User: The target is a bacterial peptidyl-prolyl cis-trans isomerase: MSTDNVDELQVIDHTQGEGDEAVSGKSIVVHYSGWLYDEVGTDNKGSKFDSSLDRNDPFSFVLGAGMVIKGWDQGFAGMKVGGKRTLIIPADMGYGAAGAGGVIPPNATLVFEVELLEVRG

The starting design is a 90-residue minibinder: EVVKKLKELLEELRIVEALVEQADDDDDELAEILIKYFKHLFKEAQKEAIEAVEEGEKDSEIFELFRELHIIRRIFESSVKKKFKKRKKQ

Where do they meet?

Advisor: All structures and binding effects here are computed, not measured. The binder's second and third helices cover a site that includes the target's aromatic Tyr32, Phe49, Phe59, Phe61, Trp72 and Tyr95. Around these lie charged Asp50, Arg55 and Asp57, and loops carrying Met67 and Val103.

User: What does R74L do?

Advisor: It is predicted to be very helpful, and this mutant becomes the best design so far. In the binder's third helix, Arg74 packs against the target's Phe49, Asp50 and Val103, with a salt bridge to Asp50 and a hydrogen bond to Tyr95. Leucine keeps only the Phe49 and Asp50 packing, while binder Arg73 gains a salt bridge to target Asp57. Burying a charge beside aromatic rings may cost more than arginine's bonds repay.

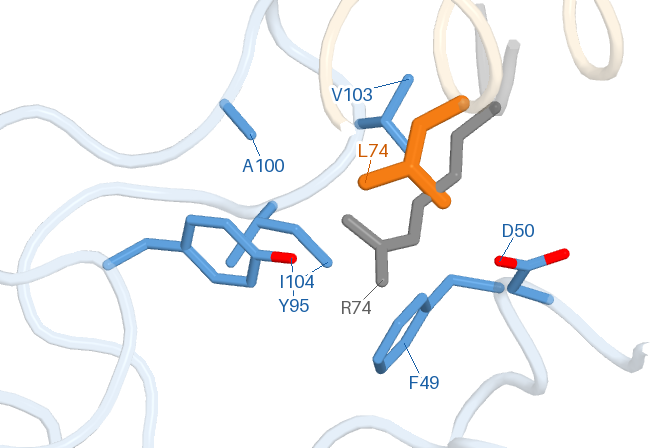
R74L near target Phe49, Asp50 and Tyr95, with the old side chain gray, the new one orange and target residues blue. Only one of the repeated predictions is pictured each time, with dashes for its possible hydrogen bonds; the description keeps to bonds found in a majority of the models.

User: How about A49K, V53T and I71M together?

Advisor: The combination is predicted to be very harmful. Beforehand, binder Ala49 grazes the target's Met67, Val53 rests on Val62 and Met67, and Ile71 meets Tyr95 and Ala100. The mutant has no reliable pose. Added polarity beside Met67 could be responsible, but the changes cannot be separated.

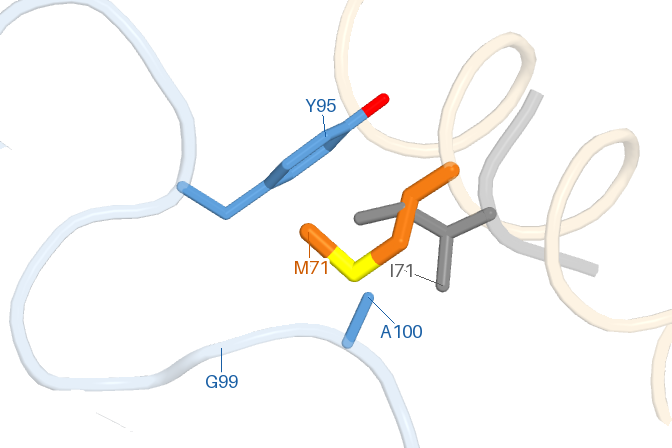
I71M with target Tyr95, Gly99 and Ala100.

User: And I50T, F63Y and L74N?

Advisor: These are expected to do great harm, leaving the binder's placement uncertain. Its Ile50 ordinarily lies against the target's Ser60 and Phe61, Phe63 against Ala65 through Met67, and Leu74 against Phe49 and Asp50. Each replacement adds a polar group, which may weaken nonpolar packing.

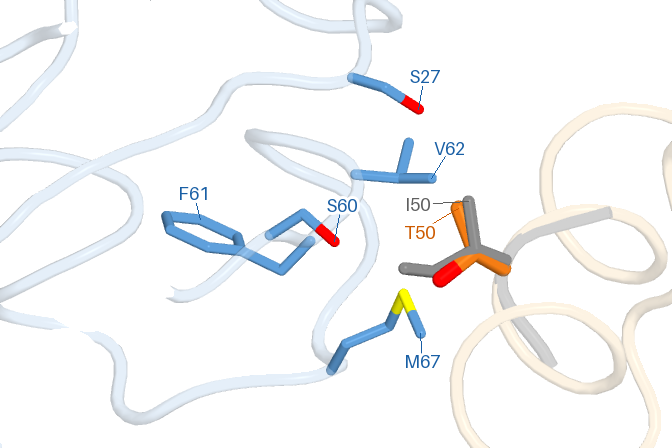
I50T with target Ser60, Phe61 and neighbors.

User: What happens with I50V?

Advisor: It is predicted to be harmless, with no clear gain, so Ile50 stays. The shorter valine only brushes the target's Ser60 and Phe61. Elsewhere on the second helix, binder Lys39 reaches target Asp57, and Phe42 and Gln46 reach Phe59, perhaps compensating.

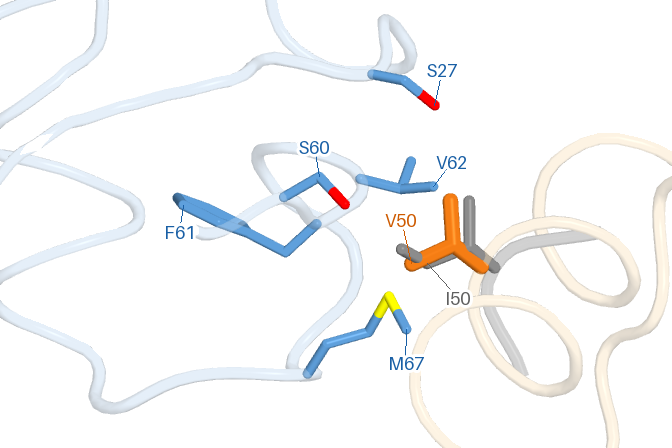
I50V beside target Ser60, Phe61 and Val62.

User: What about L74K?

Advisor: The prediction is that it is very harmful. Lysine retains leucine's packing on the target's Phe49 and Asp50, reaches Val103 and forms a salt bridge with Asp50. As with arginine, the likely problem is stripping water from a charge in largely nonpolar surroundings.

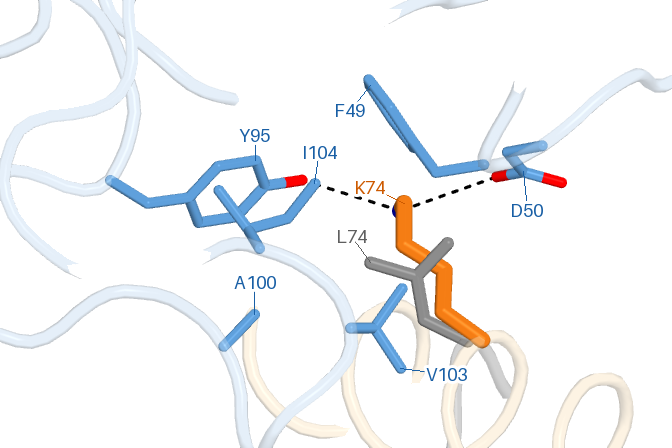
L74K among target Phe49, Asp50 and Val103.

User: How do A49F, I50L and I75F fare?

Advisor: Together they are predicted to be highly harmful. The binder's new Phe49 skims target Met67, as alanine does. Leu50 keeps Phe61 but loses Ser60, while Phe75 adds Val103 to isoleucine's Gly101 contact. Binder Arg67 also leaves target Val68. Shape may be at fault, though no single change is isolated.

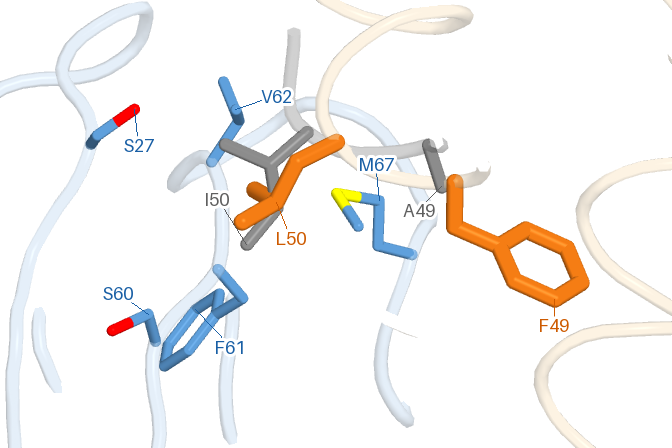
I50L and A49F near target Phe61 and Met67.

User: Suppose we combine L74R, I75V and E77L?

Advisor: That mutant is expected to be very harmful. Binder Arg74 packs on the target's Phe49, Asp50 and Val103 without its original polar bonds. Val75 loosens the contact with Gly101, and Leu77 lies against Arg55 as glutamate does, but cannot offset its charge. The result agrees with the earlier preference for Leu74, though the other changes may contribute.

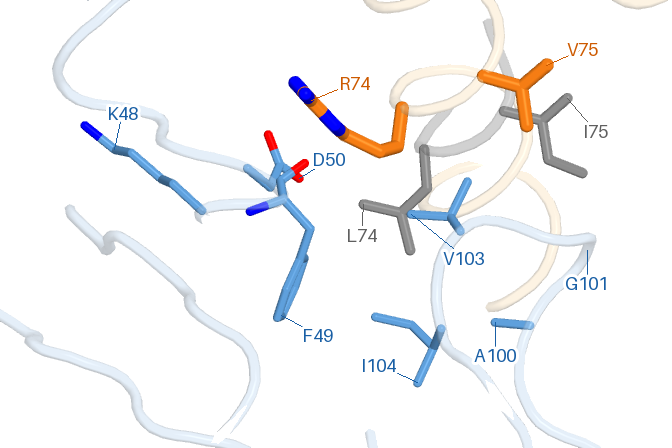
L74R and I75V with target Phe49, Asp50, Gly101 and Val103.

User: What is the effect of E54V?

Advisor: It comes out as harmless in the prediction, and Glu54 is retained. That second-helix glutamate hydrogen-bonds to the target's Ser27, whereas valine merely grazes Ser27 and Val62. The bond seems dispensable, perhaps because water can replace it.

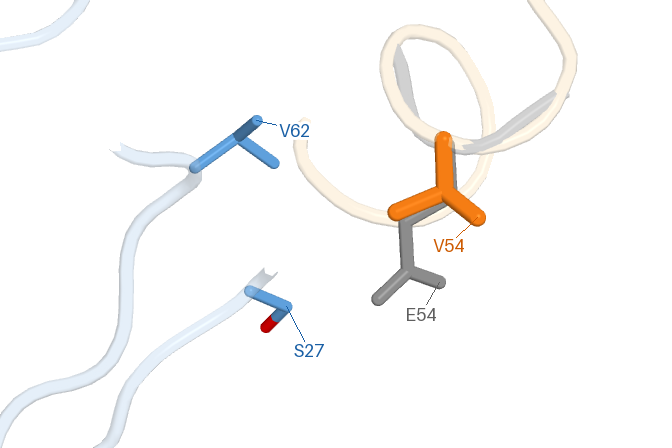
E54V next to target Ser27 and Val62.

User: And V53I?

Advisor: This change is predicted to be harmful. Both side chains pack on the target's Val62 and Met67, but with isoleucine, binder Phe66 loses target Phe61 and binder Arg73 loses its salt bridge to Asp57. The extra carbon may nudge the helices out of position.

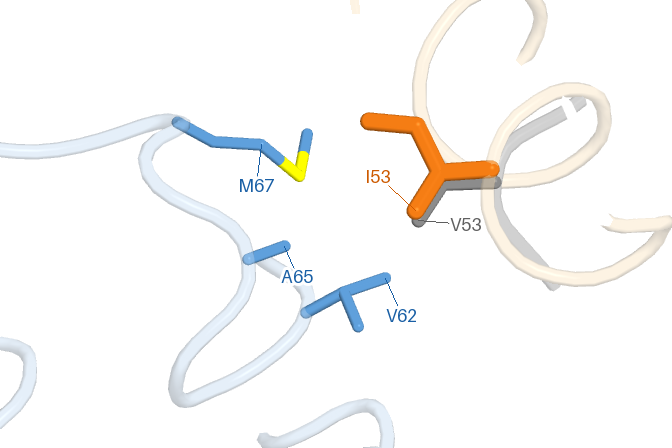
V53I with target Val62, Ala65 and Met67.

User: What do Q46I, I50P and S78G do?

Advisor: Great harm is predicted, and no dependable pose emerges. Beforehand, binder Gln46 lightly touches the target's Phe59 and Ser60, Ile50 sits on Ser60 and Phe61, and Ser78 brushes Val103. Proline interrupts helical hydrogen bonding and glycine adds flexibility, so the helices themselves may suffer.

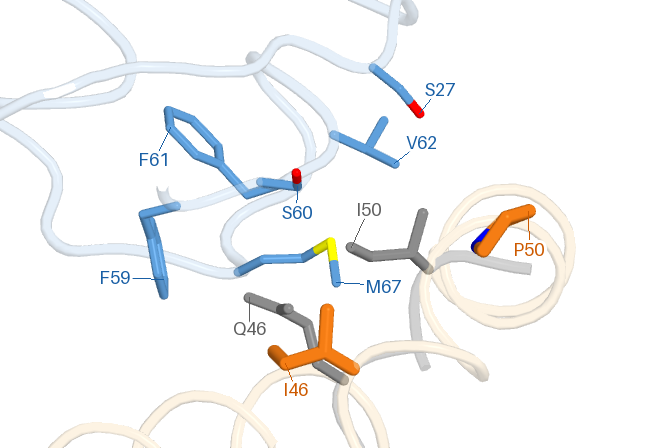
I50P and Q46I, overlaid on the earlier design's pose, near target Phe59, Ser60 and Phe61.

User: How about R73W, L74N and I75T?

Advisor: This set is predicted to be very harmful. Binder Trp73 hydrogen-bonds to target Tyr32, giving up arginine's contacts with Arg55 and Asp57. Asn74 trades packing on Phe49 and Asp50 for a hydrogen bond to Tyr95, and Thr75 shifts from Gly101 to Ala100 and Val103. Binder Val53 and Phe63 both lose target Met67. The new bonds apparently cannot repay these losses.

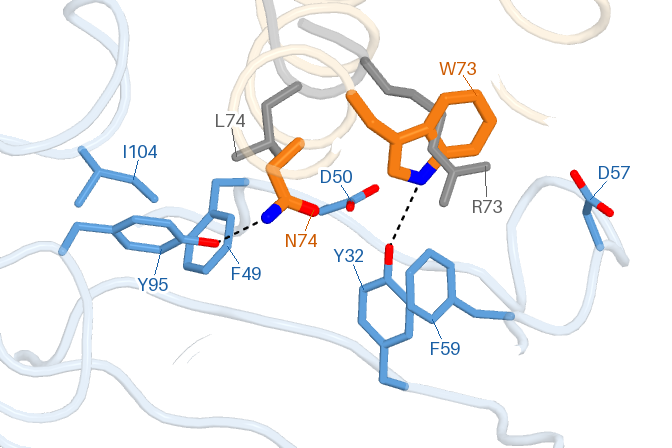
L74N and R73W among target Tyr32, Phe49, Asp57 and Tyr95.

User: What does L74F do?

Advisor: It is expected to be harmful. Phenylalanine keeps leucine's contacts with the target's Phe49 and Asp50 and adds Tyr95, Val103 and Ile104. Broader contact therefore does not explain the result; the rigid ring may fit this space less comfortably.

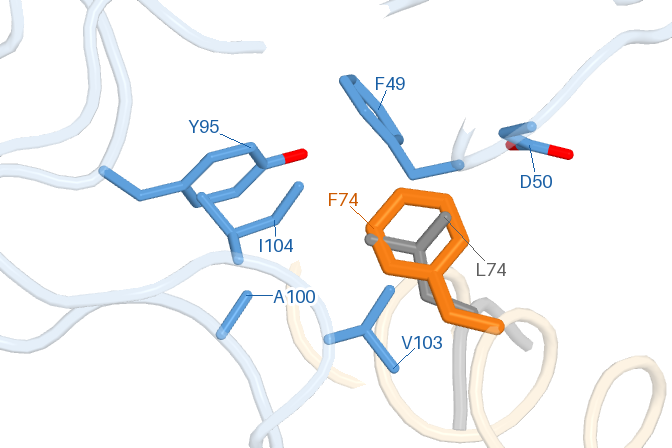
L74F with target Phe49, Tyr95, Val103 and Ile104.

User: And F63L?

Advisor: The change is predicted to be harmless but offers no advantage, so Phe63 remains. Leucine holds the target's Met67 while releasing Ala65 and Gly66. Binder Phe42 gains target Phe59, as Phe66 and Arg67 lose Phe61 and Val68. A ring seems optional at this third-helix position.

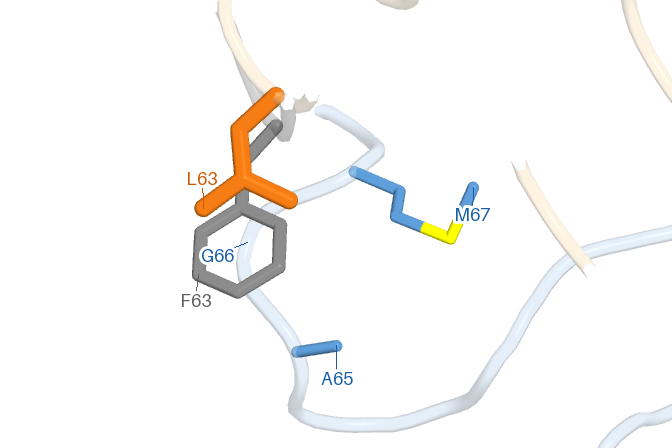
F63L beside target Ala65, Gly66 and Met67.

User: What about Y37R, Q46E and H70F?

Advisor: Together they are predicted to be very helpful, making this mutant the best design so far. Binder His70, which by now hydrogen-bonds to target Tyr95, gives way to a phenylalanine nestled against Tyr32, Phe59 and Trp72, a plausible match for that aromatic pocket. Glu46 replaces glutamine's light touch with hydrogen bonds to the side chain and backbone of target Ser60. Binder Phe42 also gains target Phe59, and Lys43 bonds to the Pro58 backbone. Position 37 has no steady target contact either way. The credit cannot be divided among the changes.

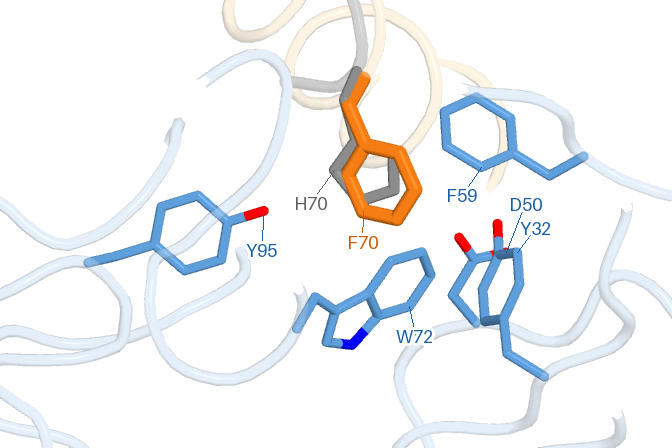
H70F among target Tyr32, Phe59, Trp72 and Tyr95.

User: What happens with K4E?

Advisor: Predictions rate it harmless, and it is not carried forward. Neither lysine nor glutamate at this spot in the binder's first helix makes lasting contact with the target, which probably explains why reversing the charge matters little.

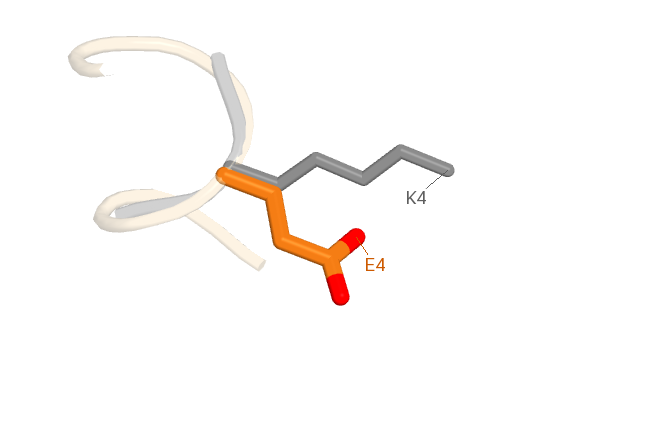
K4E, with no target residue near enough to draw.

User: How do A49M, I75Y and E77D fare?

Advisor: They are jointly predicted to be harmful. Binder Met49 packs on target Met67 more fully than alanine, but Tyr75 only skims Gly101, where isoleucine packs. Asp77 keeps glutamate's salt bridge to Arg55, yet loses the packing and lies near negatively charged Asp50. Binder Glu46 also loses its side-chain bond to target Ser60. These costs may outweigh the added packing.

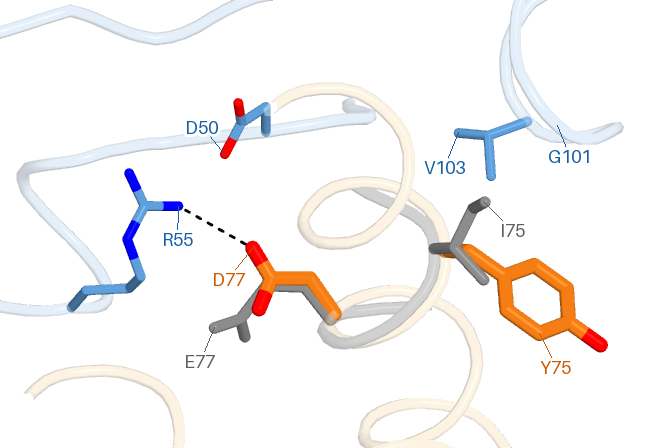
E77D and I75Y with target Asp50, Arg55, Gly101 and Val103.

User: And F42M, L74N and E77D?

Advisor: This mutant is predicted to be very harmful. Binder Met42 loses phenylalanine's contact with target Phe59. Asn74 stays against Phe49 and hydrogen-bonds to Asp50 and Tyr95, but drops Val103, which leucine reaches in the best design so far. Asp77 still pairs with Arg55 but again sits near Asp50. Lost nonpolar packing and charge repulsion could both contribute.

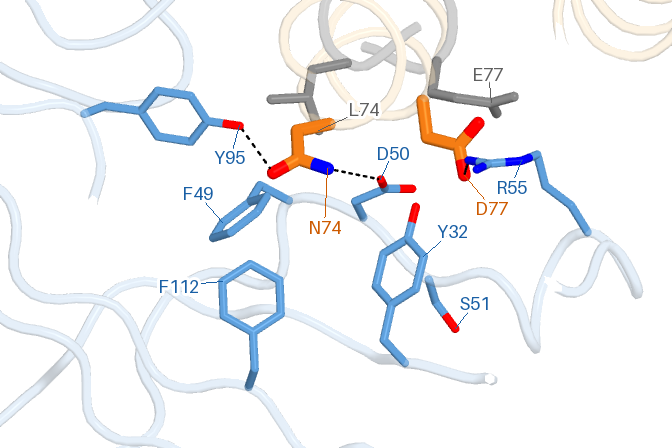
L74N and E77D near target Phe49, Asp50, Arg55 and Tyr95.

User: Which design is best overall?

Advisor: The one carrying Y37R, Q46E, H70F and R74L, which has a confidently modelled interface and is predicted to bind far better than the start: EVVKKLKELLEELRIVEALVEQADDDDDELAEILIKRFKHLFKEAEKEAIEAVEEGEKDSEIFELFRELFIIRLIFESSVKKKFKKRKKQ

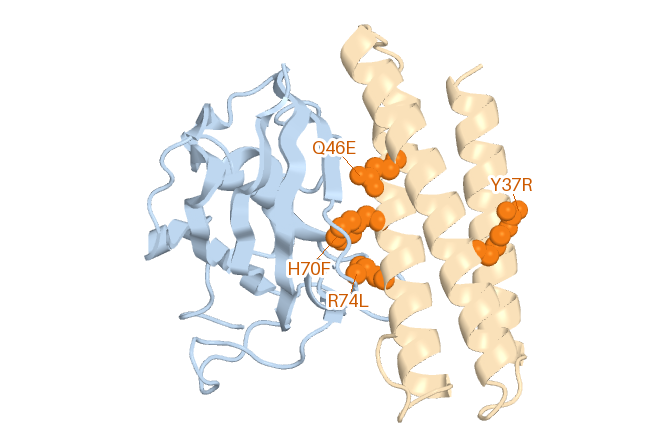
The final complex, with the target pale blue, the binder pale orange and side chains that differ from the start as orange spheres.

User: So what does this target want from a binder?

Advisor: The predictions favor well-fitted nonpolar side chains along the third helix. The clearest case is binder Leu74 against target Phe49, which outperforms arginine, lysine and phenylalanine. Binder Phe70 in the target's Tyr32, Phe59 and Trp72 pocket and Glu46 bonded to Ser60 are also favored, though only as part of a joint change.

Around that core, binder Val53, Phe63, Phe66 and Arg67 cover target Met67, Ile50 lies on Phe61, and Ile71 and Ile75 meet the Tyr95 to Gly101 stretch. Position 53 prefers valine to isoleucine, while 50 tolerates valine and 63 leucine. At the rim, binder Lys43 and Arg73 pair with target Asp57, and Glu77 with Arg55, whereas Glu54's hydrogen bond appears expendable.

The predictions argue against a positive charge at 74 and extra bulk at 53 or 74. From combined changes only, they also caution against Asn74, Asp77, polar replacements at nonpolar contacts, and proline or glycine within the helices. Added contacts alone do not make a better predicted binder.